# Side-chain choices for a minibinder against a UPF0033 protein

The target is a UPF0033 domain-containing protein, or one domain of it. Its binding site spans two helical stretches and nearby loops, combining hydrophobic side chains with positively charged ones.

Target sequence: MTDNDSSPLVCDAELDASGLNCPLPLLKAKLELNRLPSGGVLKVIATDAGSQRDFRAFAQLAGHELLREEAAEGVYRYWLRKR

The binder has 94 residues and meets this site with its second and third helices.

Starting design: SMHRRTLRQFKRALVSFRRIYREVAAVPGVMTPDDREDARTALRNAADTIANFEAAVDAGASEKEVNDARDDALEELFLLMLLFRFLLRKKAAQ

Here is the predicted structure of the unmutated complex.
Amino acid sequence: MTDNDSSPLVCDAELDASGLNCPLPLLKAKLELNRLPSGGVLKVIATDAGSQRDFRAFAQLAGHELLREEAAEGVYRYWLRKR
Amino acid sequence: SMHRRTLRQFKRALVSFRRIYREVAAVPGVMTPDDREDARTALRNAADTIANFEAAVDAGASEKEVNDARDDALEELFLLMLLFRFLLRKKAAQ
């Protein structure tokens, strides 16, 4: 478990949305996701706790895959694979 | 047809969002430069996906292609709704 979960996920793009309040992290993530081909992976960094609900709902609604979530000390990280 | 009705509804929604953009843009201090760029980009993306949806309908594309194009446009309109709700809240707080 730790070998696979501890391994850095390869991402094709990274978005630093720290300091932004909902719904801005999700909006900016979507704009970056538009630049990726299907299967591309976007890593998002956010600091608003409400982003967890937003990214989970968005991935489910839009059919993108939320590969990993991390939450520690007010920092939230999301890895989204574009459908 | 149902797709033509949906297309008209999407076009009307975009017109409404463009009107809201102009209203918010007219109030000093509401939109940061980033907010303005995000809104203009989101409006452009919605317009582009609606145009793609219309093109798929006009071409008689497969049901899957038409539905995929419709869903792309709906996703962009949903994000516009979230953004403008946020901007309208900022405007109201002025």

All structures and outcomes here are computed predictions, with no laboratory measurement behind them. Each variant makes one mutation in the current lead, the best binder so far, and is compared with it.

## A42→H

In the starting design, A42 on helix 2 has no consistent contact with the target. Histidine improves predicted binding and is carried forward. It lies against target L27 and L31, probably covering hydrophobic surface that a methyl group cannot reach.

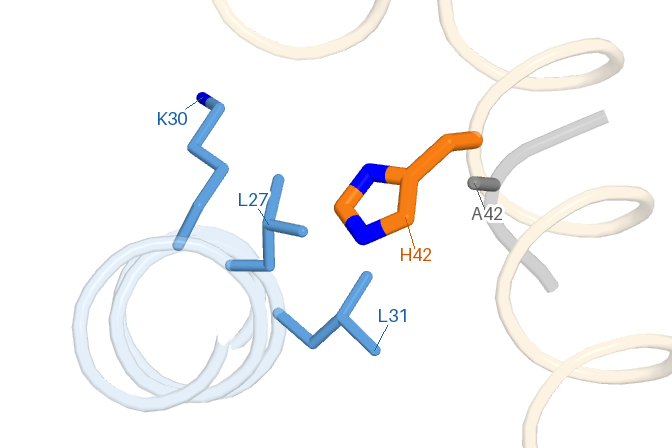
Binder A42→H, with the old side chain in gray, the new one in orange and target L27, K30 and L31 in blue. Only one of the repeated predictions is pictured each time, with dashes for its possible hydrogen bonds; the text counts only contacts that most of the models share.

## H42→V

Valine replaces the histidine that now meets target L27 and L31. Predicted binding is essentially unchanged, and the current lead keeps H42. Valine only grazes the two leucines, while binder D38 gains contact with L27, so a ring does not appear essential here.

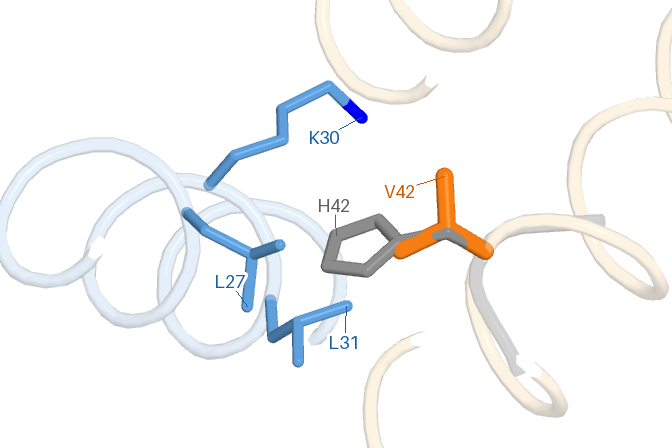
Binder H42→V beside target L27, K30 and L31.

## E75→H

E75 on helix 3 rests against target K30, F58 and A62, forms salt bridges with K30 and R83, and hydrogen-bonds to H64. The predicted effect of histidine is strongly negative. No reliable bound arrangement emerges, plausibly because a mostly neutral ring cannot replace a carboxylate that pairs with two positive residues.

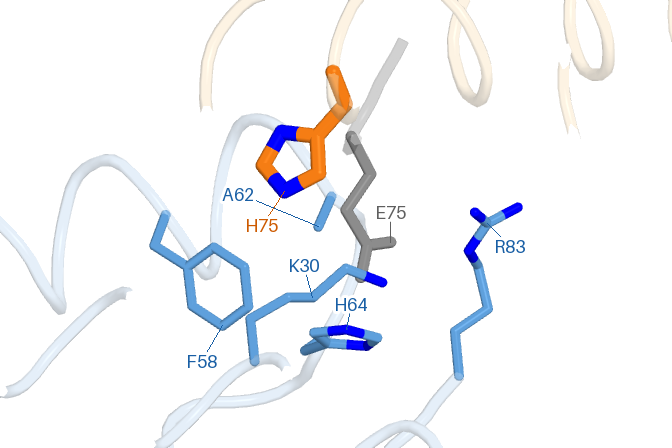
Binder E75→H among target K30, F58, A62, H64 and R83.

## D71→I

D71, a turn earlier on helix 3, only brushes target R83. Isoleucine is computed to be favorable and joins the current lead. It contacts target A62 and R83, suggesting that a compact nonpolar group fits this spot better than an acid, despite the nearby positive charge.

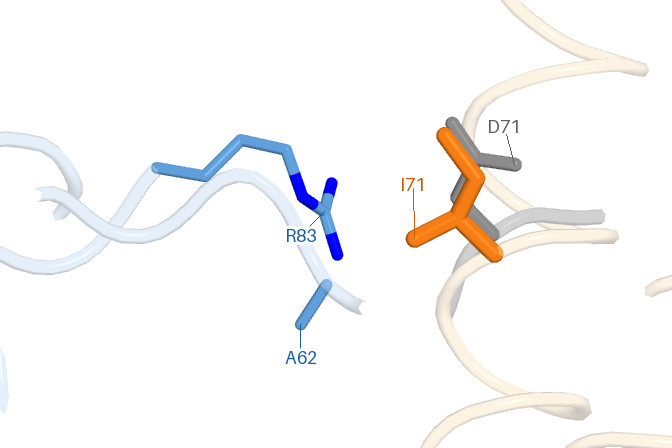
Binder D71→I with target A62 and R83.

## K91→L

K91, toward the end of helix 3, makes no lasting contact with the target. With leucine, predicted binding is reduced, so lysine stays. Leucine does not engage the target either, and the contacts leave this result unexplained.

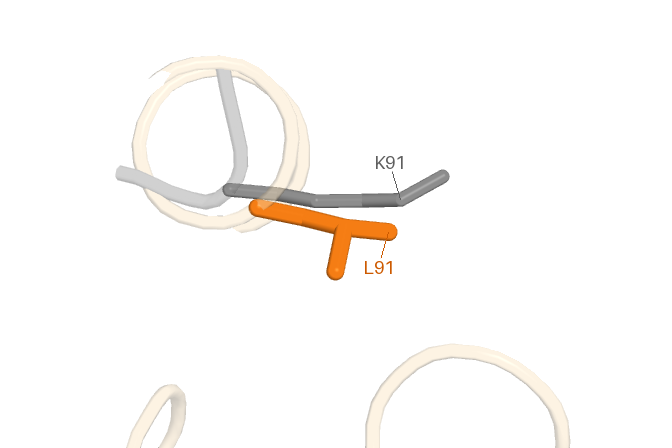
Binder K91→L, with no target residue close enough to draw.

## L79→Y

L79 on helix 3 sits among target L26, L27, K30 and F58. Tyrosine sharply reduces predicted binding. It retains the last three contacts but loses L26, and its larger, hydroxyl-tipped ring probably fits this largely nonpolar space poorly.

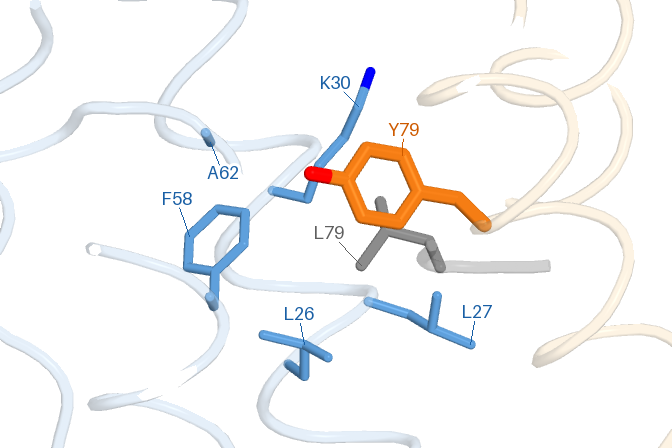
Binder L79→Y among target L26, L27, K30, F58 and A62.

## L82→M

Farther along helix 3, L82 touches target P23. Methionine leaves predicted binding about unchanged, and leucine is retained. The flexible chain keeps P23 and also reaches target L26 and D54, but the wider reach brings no evident advantage.

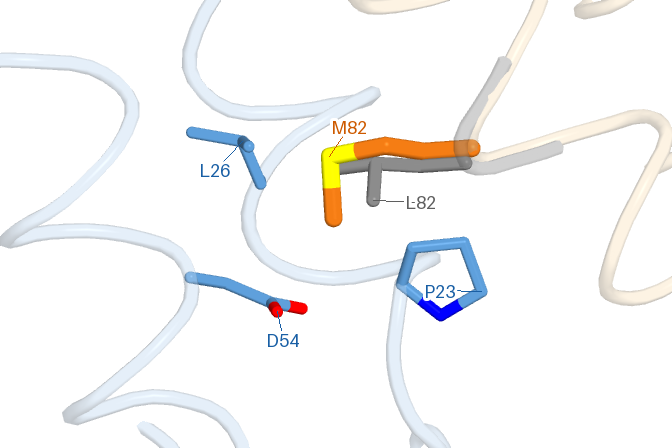
Binder L82→M near target P23, L26 and D54.

## F78→L

The ring of F78 on helix 3 covers target A57, F58 and L61. Leucine has a negative predicted effect. It reaches only L61, while binder I71 loses target A62 and binder L74 loses target L61. Helix 2 gains contacts with target K30 and L31, but these apparently do not make up for the ring's broad surface.

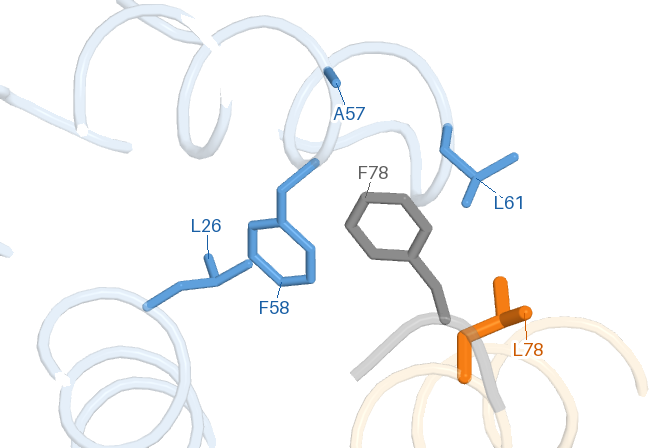
Binder F78→L with target L26, A57, F58 and L61.

## I71→Y

Tyrosine takes the place of I71, which lies against target A62 and R83. The mutation is computed to be highly unfavorable. Tyrosine loses A62 and only skims target L61 and R83, although binder E75 gains packing against target H64. The ring seems too bulky to settle where isoleucine does.

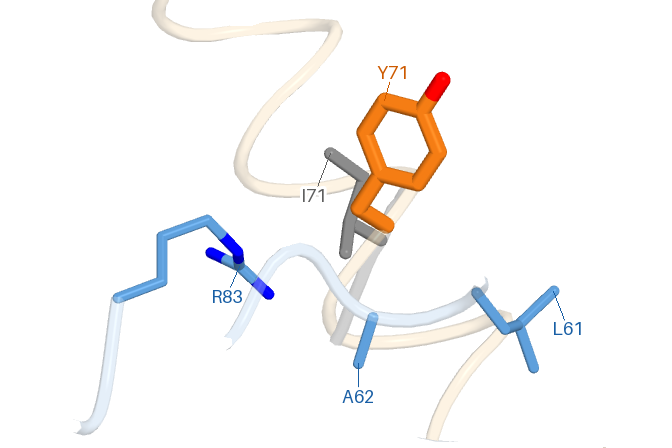
Binder I71→Y beside target L61, A62 and R83.

## L82→W

This variant puts tryptophan in place of L82, the neighbor of target P23. Predicted binding is greatly reduced. The indole meets target P23 and D54, and binder T41 gains target L31, but binder I71 and L74 lose target A62 and L61, respectively. Unlike flexible methionine, the rigid ring may shift helix 3 across the site.

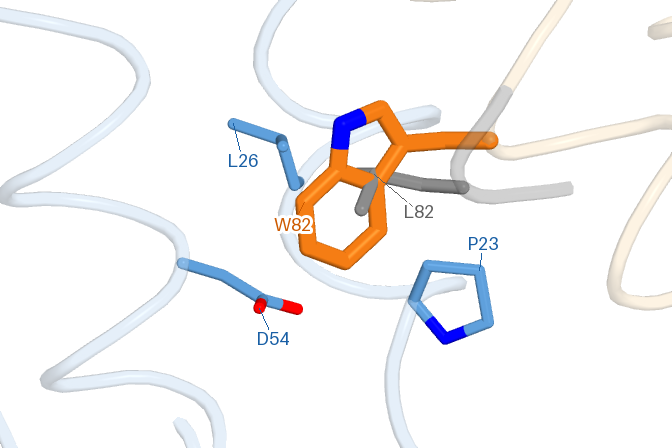
Binder L82→W near target P23, L26 and D54.

## F86→R

F86, another turn along helix 3, also contacts target P23. The predicted effect of arginine is positive, and this variant becomes the current lead. Arginine touches the same proline, so the contacts offer no clear explanation. Its polar tip may better suit the exposed backbone of this target loop.

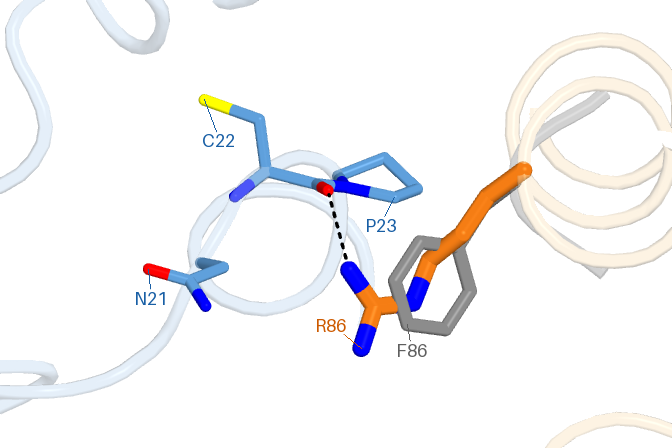
Binder F86→R alongside target N21, C22 and P23.

## F78→I

Isoleucine replaces the F78 ring that spans target A57, F58 and L61. Predicted binding is severely reduced, and the binder cannot be placed with confidence. Together with the leucine variant, this suggests that the patch needs a broad aromatic face, with isoleucine's branching near the backbone perhaps an added cost in a helix.

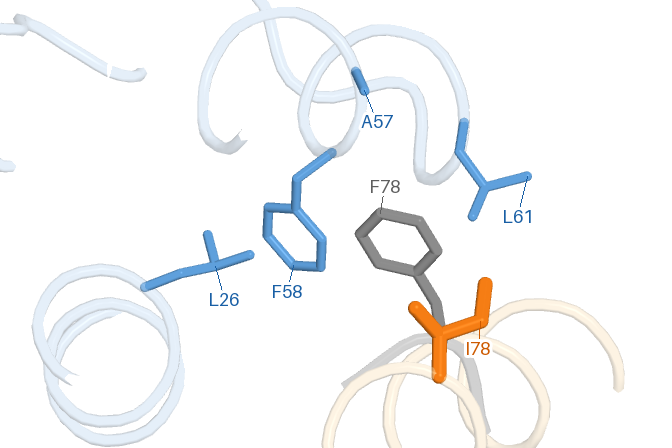
Binder F78→I with target L26, A57, F58 and L61.

## L74→A

L74 on helix 3 leans on target L61. Shortening it to alanine is computed to be unfavorable. Alanine scarcely reaches L61, and the lost hydrophobic cover seems to outweigh a salt bridge gained between binder D38 and target K28.

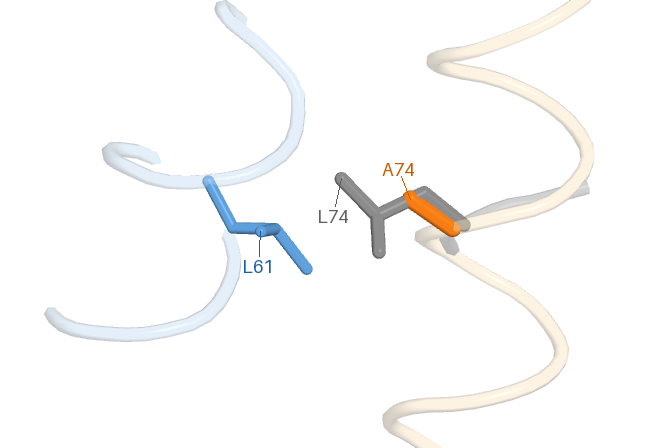
Binder L74→A next to target L61.

## L83→I

L83 on helix 3 contacts target L27. Its isomer isoleucine reduces predicted binding. The L27 contact persists and binder D38 also comes to touch that residue, so lost contacts do not account for the result. Side-chain shape or isoleucine's weaker preference for helices may be responsible.

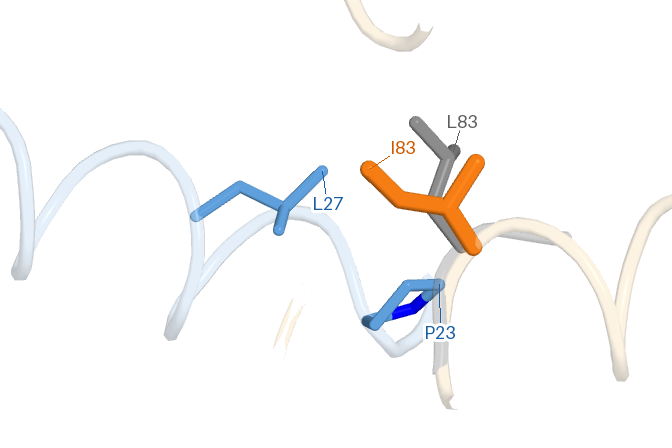
Binder L83→I near target P23 and L27.

## L79→D

Aspartate replaces L79 in its cluster of target L26, L27, K30 and F58. The predicted effect is strongly negative, with no dependable model of the complex. Burying a short, charged side chain among these hydrophobic groups is probably costly even with K30 nearby.

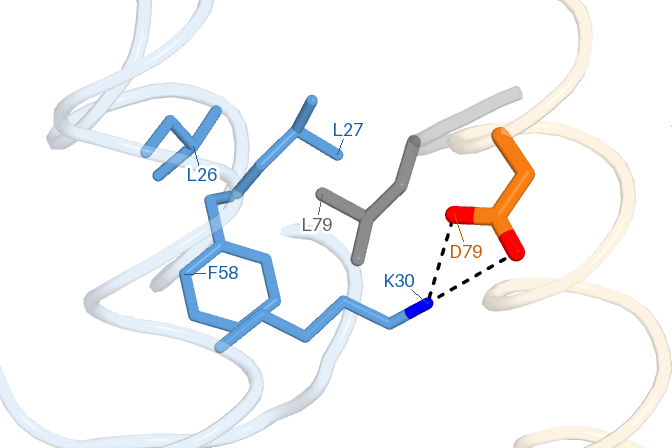
Binder L79→D among target L26, L27, K30 and F58.

## D38→L

In the current lead, D38 on helix 2 makes only glancing contact with target L24. Predicted binding is improved by leucine, which is kept. It nestles against target L24, L27 and K28. Elsewhere, binder D34 forms a salt bridge with target K28, binder T41 meets target L31, and binder H42 hydrogen-bonds to the backbone of target L27. A nonpolar side chain likely seats helix 2 more closely on this leucine-rich surface.

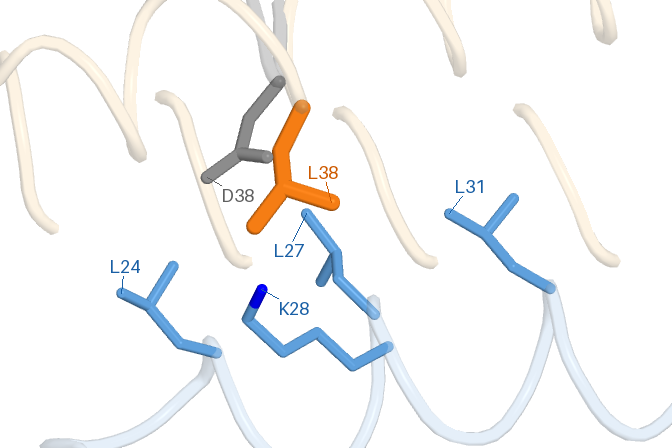
Binder D38→L with target L24, L27, K28 and L31.

## D68→Y

D68 on helix 3 forms a salt bridge with target R83. The predicted effect of tyrosine is roughly neutral, so aspartate remains. The ring lies against R83, and that packing may offset the lost charge pair.

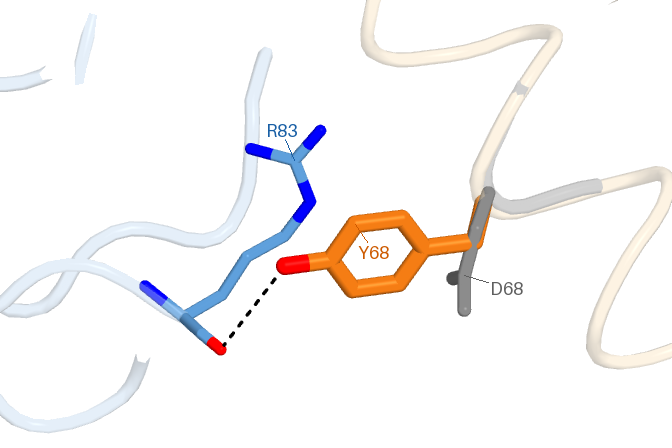
Binder D68→Y beside target R83.

## D38→L + A42→H + D71→I + F86→R

The best design overall carries these four mutations.

Final design: SMHRRTLRQFKRALVSFRRIYREVAAVPGVMTPDDRELARTHLRNAADTIANFEAAVDAGASEKEVNDARIDALEELFLLMLLFRRLLRKKAAQ

Its predicted binding is greatly improved over the start, and its interface is modelled with confidence. In this complex, binder R86 also hydrogen-bonds to the backbone of target C22.

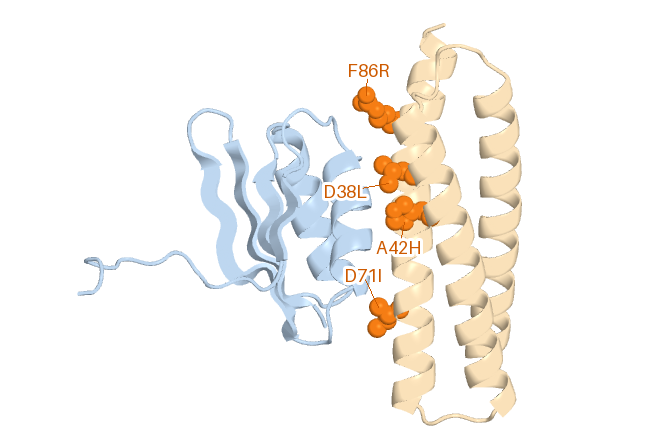
The whole final complex, with the target in pale blue, the binder in pale orange and the side chains that differ from the start as orange spheres.

## What this target wants from a binder

The predictions favor an interface centered on binder positions 75, 78 and 79 of helix 3: glutamate between target K30 and R83, phenylalanine over target F58 and L61, and leucine against target L26, L27 and F58. Every replacement tried at these positions reduces predicted binding, usually by a large margin.

Around that center, they favor medium-sized nonpolar side chains, with leucine at binder positions 38, 74 and 83, isoleucine at 71, and leucine or methionine at 82. Histidine and valine perform similarly at 42, as do aspartate and tyrosine at 68. Arginine is preferred to phenylalanine at 86, and lysine to leucine at 91, the latter for no visible reason.

The predictions argue against the bulky rings tried at binder positions 71, 79 and 82, aspartate at 38, 71 or 79, isoleucine at 78 or 83, and trimming 74 to alanine. Reaching more target residues is not enough by itself, and the shape and polarity of each side chain appear to matter more.